Interviewer: What is the target?

Designer: The transcriptional regulator MraZ from Marinilabiliaceae, possibly just one domain of it.

Interviewer: And the site?

Designer: A mostly helical surface with adjoining strand and loop residues, where leucines and phenylalanines lie among charged side chains. All structures and binding effects here are model predictions, untested by experiment.

Interviewer: The target sequence is: MVTFIGDFECKADAKGRIVLPAAFKKSVGQEEWRFVVRKDLFEKCLVLYPYAYWEEELVNLRQKLNPYKREHKQFLRDFFRASAEISLDGNGRFLIPRRLMDQVEANREVMLVGVDRYIELWSREVYLTMSDNPDVLAGQAEALLGNPKTD

The starting design, a 94-residue minibinder, is: SESDEQFIKIVLQFLMQKISDYADKLAGDENYEELKRLMKKLLKLSGKELIEAAKKAMELIEKLLKDHGIDDKAIKDALRILREVLEEEDKKNN

Predicted complex (target, then binder):
Amino acid sequence: MVTFIGDFECKADAKGRIVLPAAFKKSVGQEEWRFVVRKDLFEKCLVLYPYAYWEEELVNLRQKLNPYKREHKQFLRDFFRASAEISLDGNGRFLIPRRLMDQVEANREVMLVGVDRYIELWSREVYLTMSDNPDVLAGQAEALLGNPKTD
Amino acid sequence: SESDEQFIKIVLQFLMQKISDYADKLAGDENYEELKRLMKKLLKLSGKELIEAAKKAMELIEKLLKDHGIDDKAIKDALRILREVLEEEDKKNN
Repeated sequence: MVTFIGDFECKADAKGRIVLPAAFKKSVGQEEWRFVVRKDLFEKCLVLYPYAYWEEELVNLRQKLNPYKREHKQFLRDFFRASAEISLDGNGRFLIPRRLMDQVEANREVMLVGVDRYIELWSREVYLTMSDNPDVLAGQAEALLGNPKTD
Repeated sequence: SESDEQFIKIVLQFLMQKISDYADKLAGDENYEELKRLMKKLLKLSGKELIEAAKKAMELIEKLLKDHGIDDKAIKDALRILREVLEEEDKKNN
């Protein structure tokens, strides 16, 4: 079980790669180098999950979806397109597809925020604006507590 | 069943993710605010309460699409899937 704590200012390099903060890298160790990223349900941020957490959703989807129904296949296509698999390179850097970064108005300057089981990625500018508003912070806490239990 | 309930939550989370792509357009809409509140509560529900909350969420989403002229294929596909599973759960509970 991996836990992410702390918030870190990060800057993307010329190719858009971001170094995972040492604290987060330490939490995942050498064996968890893959993440899935998707947009948050409520906030203008991305959520990075260790790949193992996402696999549980895949098992459920495969059990419930009928591959012979066109609309079920279309849903799977749409579900996967809303996400991206990313990996850390040898220097602990990752690259998020531009389409996802654009959805949250993120470019060079970002905040990586540990939220227990996953990492949030925010545009630094958006994050700092929200940090000045207590109601927004309360909304973030409620969203985190709503995650389903996993074993 | 627990597996069906997990699936309903997965589809609803995807729907909410896609709806949030239109957050600027939906800003200030009372149904959007209600949908956000309902989704936060729904993720912790089970049984009949989950089914009823999911039906309400689907109704709110459909109304938001109509009121704001949103024509999004991914949202419509997911709504169809959600409706199918909710109808199956109604048969089991009746």

How does it sit on the target?

Designer: Binder helix 1 runs from the target's K64 past F75 and F79 to L41. Helix 2 meets the target's F42, and helix 4 lies along its K69 to D78 stretch.

Interviewer: What does the binder edit F7V do?

Designer: It is predicted to impair binding. In helix 1, F7 rests against the target's L61, K64 and L65. Valine touches N60 and K64 but misses both leucines, and the binder's S3 and Q6 lose their hydrogen bonds to N60. It is probably too short for this patch.

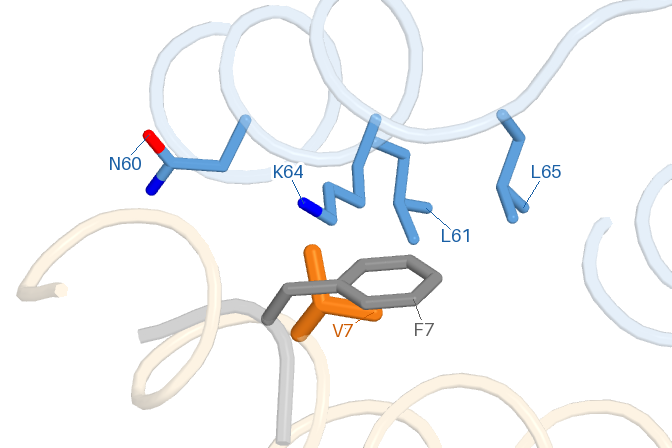
F7V with target N60, L61, K64 and L65; the old side chain is gray, the new one orange and the target's residues blue. Only one of the repeated predictions is pictured each time, with dashes for its possible hydrogen bonds; the text goes by what most predictions agree on, which may be fewer bonds.

Interviewer: And F7M?

Designer: This is predicted to impair binding severely. The model cannot place the mutant reliably, so there are no new contacts to interpret. Methionine is hydrophobic, but its flexible chain may be a poor substitute for a flat ring.

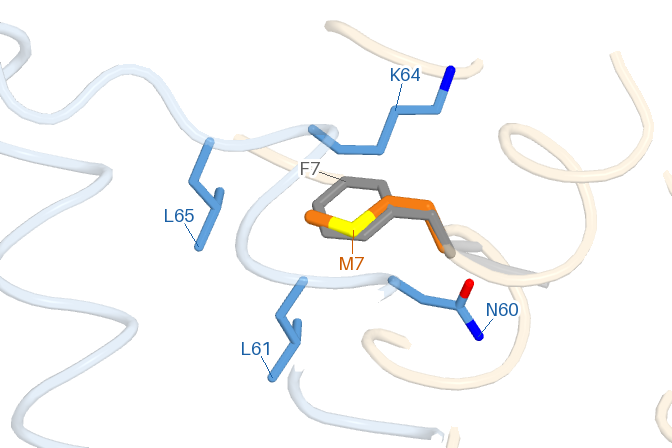
F7M with target N60, L61, K64 and L65.

Interviewer: What about S3Y, at the start of helix 1?

Designer: The model predicts impaired binding. S3 makes a backbone hydrogen bond with the target's N60, whereas tyrosine leans on Q63 instead. The binder's K36 also loses the target's F42, so the bulky ring may shift the fit.

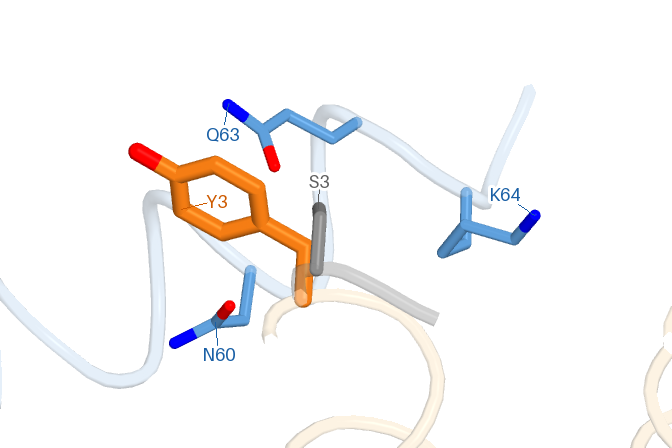
S3Y with target N60, Q63 and K64.

Interviewer: How does F7H fare?

Designer: It is predicted to impair binding greatly, and the mutant's position on the target is uncertain. Histidine keeps a ring, but a smaller, polar one, which presumably suits the target's leucines poorly.

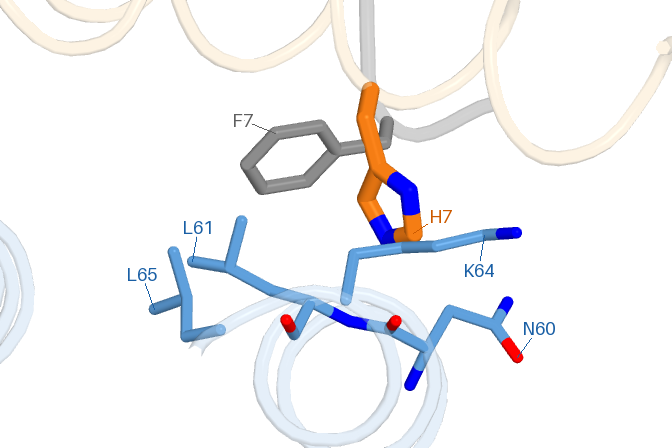
F7H with target N60, L61, K64 and L65.

Interviewer: And F7R?

Designer: Binding is predicted to be heavily impaired, again with no trustworthy arrangement of the complex. A positive charge beside the target's leucines and K64 is a plausible cause. The starting sequence remains the working design.

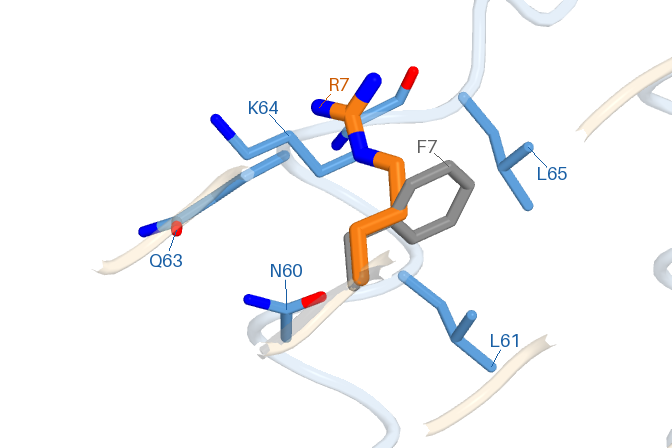
F7R, laid onto the earlier design's pose, with target N60, L61, Q63, K64 and L65.

Interviewer: What happens with Q17M, further along helix 1?

Designer: That edit is predicted to improve binding. Glutamine lies against the target's K39 alone, while methionine also reaches R38 and A82. Arginine and lysine have hydrocarbon stems, which a nonpolar neighbour may cover well. This mutant becomes the working design.

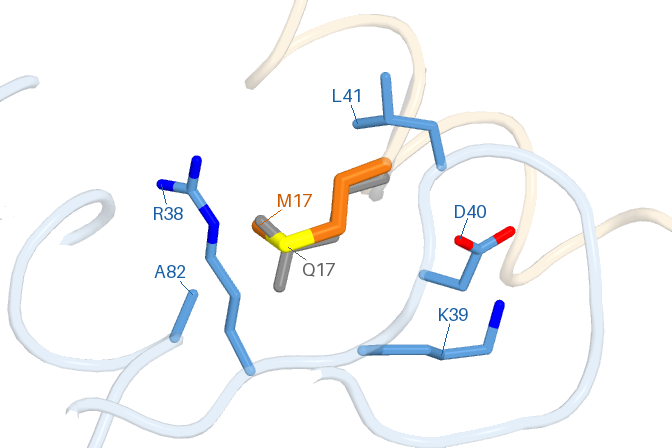
Q17M with target R38, K39, D40, L41 and A82.

Interviewer: And K40R, in helix 2?

Designer: Predicted binding is essentially unchanged. Both long, positive side chains lie against the target's F42, so arginine seems to do the same job. The working design keeps lysine.

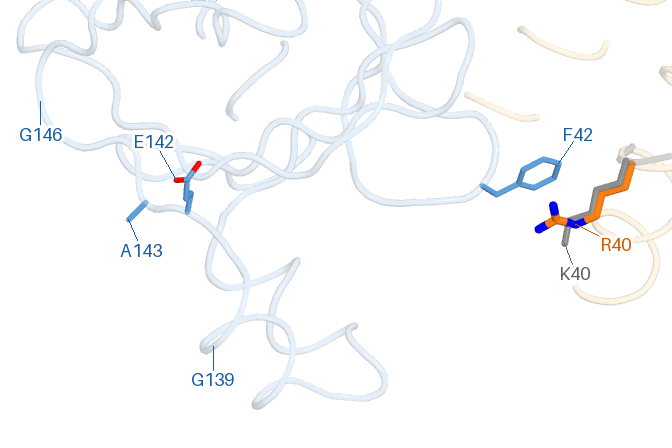
K40R with target F42, G139, E142, A143 and G146.

Interviewer: What does Q13K do in helix 1?

Designer: The model predicts improved binding. Lysine retains glutamine's contact with the target's L41 and adds a salt bridge to E57. It also comes near the target's positive R38, but the bridge apparently outweighs that repulsion. K13 joins M17 in the working design.

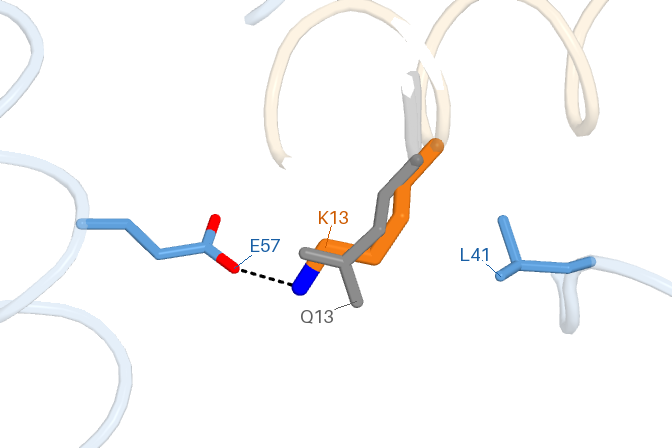
Q13K with target L41 and E57.

Interviewer: What about D77T, in helix 4?

Designer: It is predicted to improve binding. The aspartate sits close to the target's D78, pairing two negative charges. Threonine removes that pairing and nestles against Q74 and F75, although the binder's I81 loses touch with L65. Charge relief and new packing could both contribute, and the edit is carried forward.

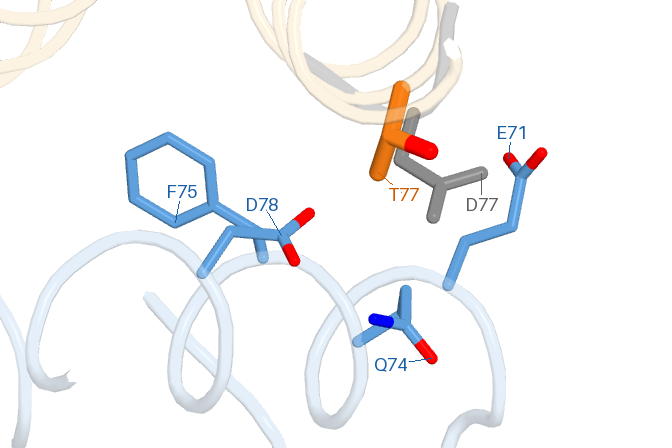
D77T with target E71, Q74, F75 and D78.

Interviewer: How does K40R behave in this background?

Designer: It is predicted to leave binding about the same. Arginine keeps the contact with the target's F42 and now forms a salt bridge to E43. The contacts don't explain why that brings no gain, and K40 stays.

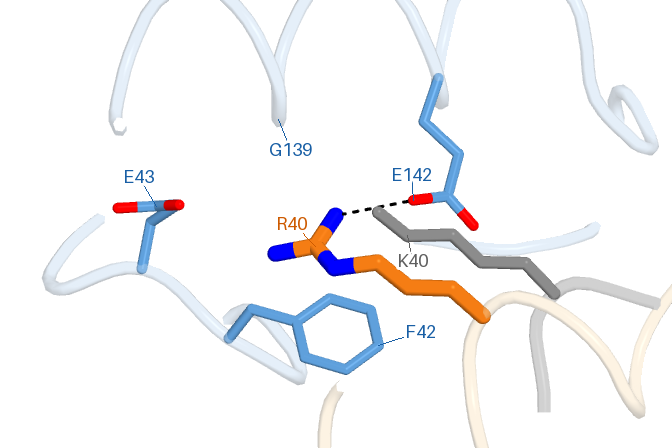
K40R with target F42, E43, G139 and E142.

Interviewer: And K44R, also in helix 2?

Designer: No real change in binding is predicted. K44 touches the target's G146 in the starting design, but here neither lysine nor arginine holds a lasting contact. The edit is left out.

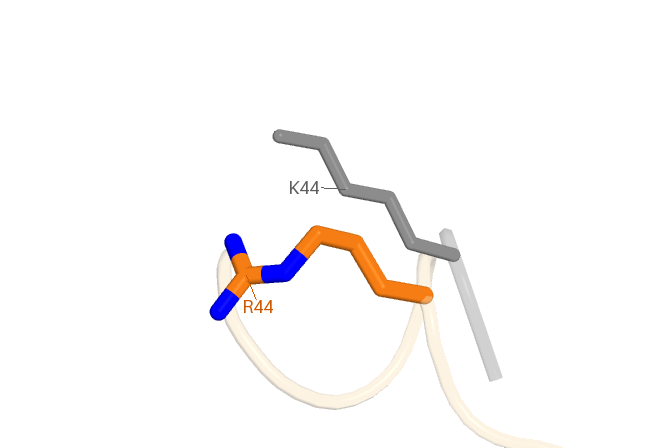
K44R, with no target residue close enough to be drawn.

Interviewer: What about S3E?

Designer: Predicted binding holds steady. Glutamate preserves the backbone hydrogen bond with the target's N60 that tyrosine loses, which suggests the bond matters more than serine itself. The working design retains S3.

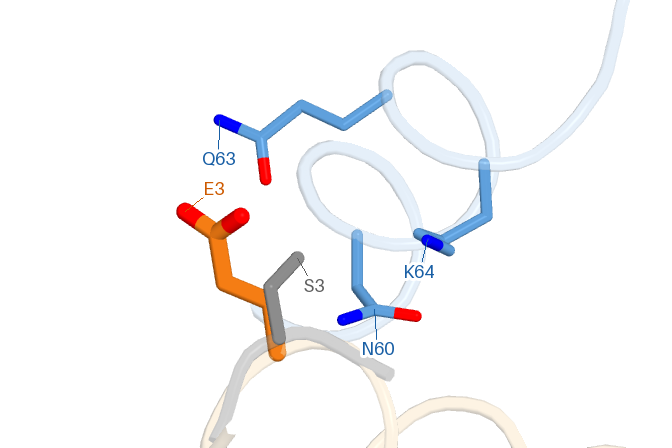
S3E with target N60, Q63 and K64.

Interviewer: And R80K, in helix 4?

Designer: The effect on predicted binding is neutral. Lysine, like arginine, lies along the target's E71 and forms a salt bridge with it. They appear interchangeable here, and R80 remains.

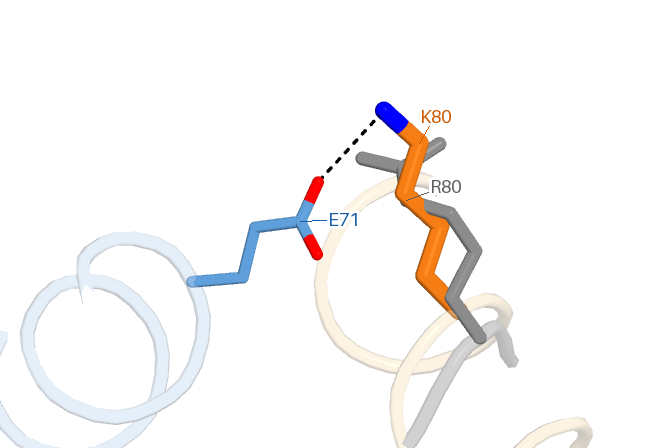
R80K with target E71.

Interviewer: What does S20A do in helix 1?

Designer: It is predicted to impair binding. Serine hydrogen-bonds to the target's K39, while alanine, lacking the hydroxyl, only grazes K39 and L41. The binder's I81 regains the target's L65, but that seemingly cannot make up for the lost bond. Serine stays.

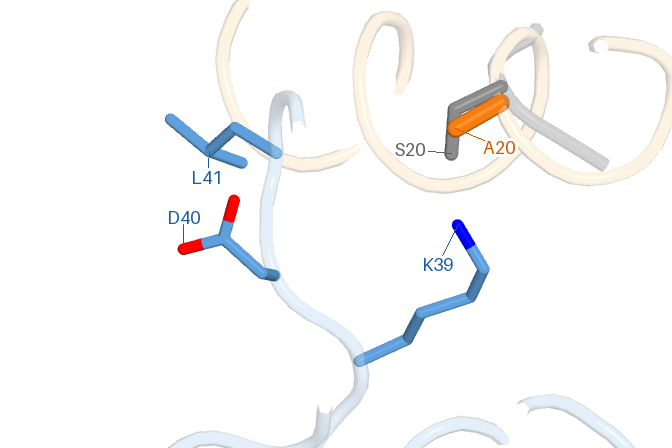
S20A with target K39, D40 and L41.

Interviewer: And F7T?

Designer: Impaired binding is the prediction. Threonine keeps only the target's K64, giving up L61 and L65, and the binder's S3 and I10 lose N60. Other binder residues gather near K64, much as with valine. Taken together, the edits here suggest a need for a large, rigid, nonpolar ring, so F7 is retained.

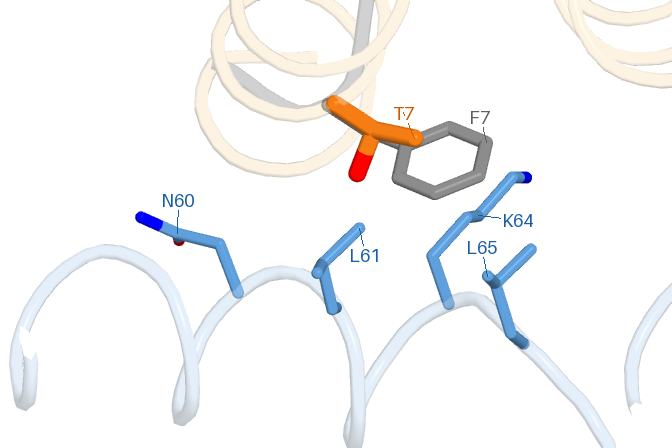
F7T with target N60, L61, K64 and L65.

Interviewer: What about D21L, in helix 1?

Designer: This is predicted to improve binding. Aspartate scarcely reaches the target's K39 and Q103, whereas leucine settles against both, probably covering their nonpolar portions. The binder's M17 loses R38 and A82 but keeps K39. L21 enters the working design.

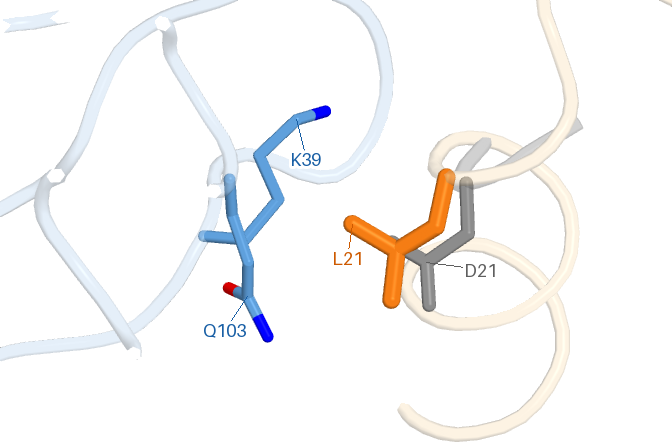
D21L with target K39 and Q103.

Interviewer: And R80F?

Designer: Binding is predicted to stay much the same. Phenylalanine gives up the salt bridge to the target's E71 but still lies against that residue, and the binder's I81 now touches it too. Packing may offset the lost charge pair. The edit is not adopted.

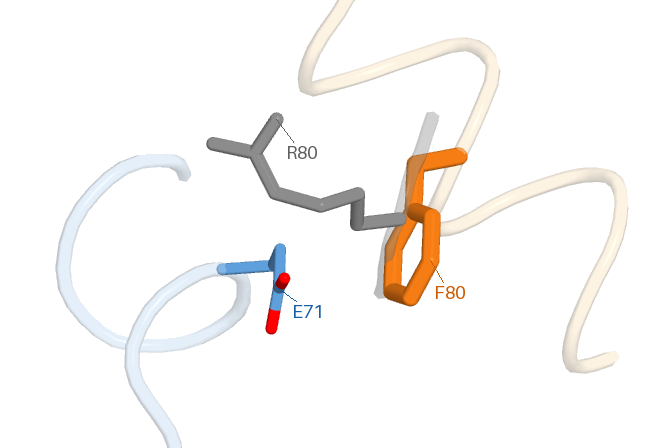
R80F with target E71.

Interviewer: What does I10T do in helix 1?

Designer: It makes little difference to predicted binding. Isoleucine contacts the target's E57, N60, L61 and F79, and threonine, similarly branched, keeps all but N60. The binder's Q6 loses its hydrogen bond to N60, while F7 gains one through the backbone, perhaps an even trade. I10 stays.

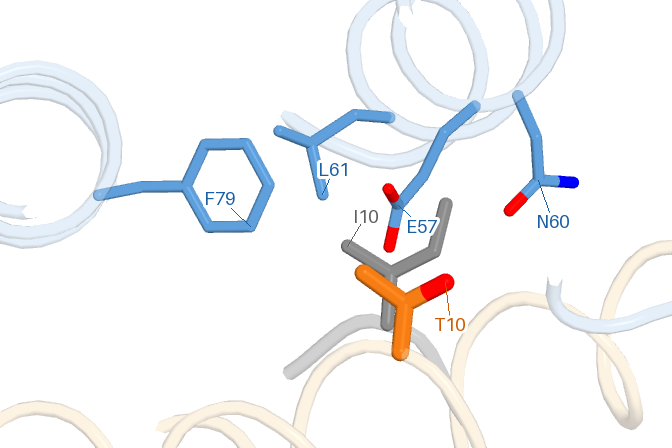
I10T with target E57, N60, L61 and F79.

Interviewer: Which design comes out best overall?

Designer: The one combining Q13K, Q17M, D21L and D77T. It is predicted to bind far better than the starting design, with a confidently modelled interface.

Its sequence is: SESDEQFIKIVLKFLMMKISLYADKLAGDENYEELKRLMKKLLKLSGKELIEAAKKAMELIEKLLKDHGIDDKAIKTALRILREVLEEEDKKNN

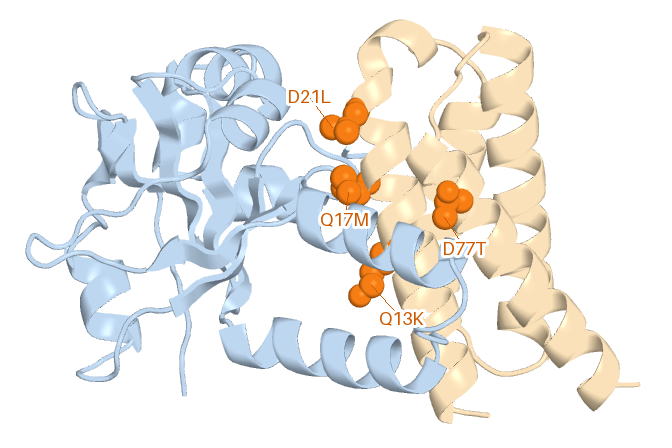
The final complex, with the target pale blue, the binder pale orange and the side chains changed by Q13K, Q17M, D21L and D77T as orange spheres.

Interviewer: So what does this target want from a binder?

Designer: The predictions favor phenylalanine at binder position 7, against the target's L61, K64 and L65. Around the target's K39, they favor nonpolar side chains at 17 and 21 and a hydrogen-bonding serine at 20. They also favor lysine at 13, paired with the target's E57, and an uncharged threonine at 77, beside Q74 and F75.

The modelled interface further relies on the binder's V11, F14, A78 and I81 around the target's F75, and on M16 and M39 against its F42, though no edit probes those positions. Binder positions 10, 40, 44 and 80 tolerate the replacements tried, without gain.

The predictions argue against shrinking F7, making it flexible or polar, putting a bulky ring at position 3, removing the hydroxyl at 20, or leaving a negative charge beside the target's D78.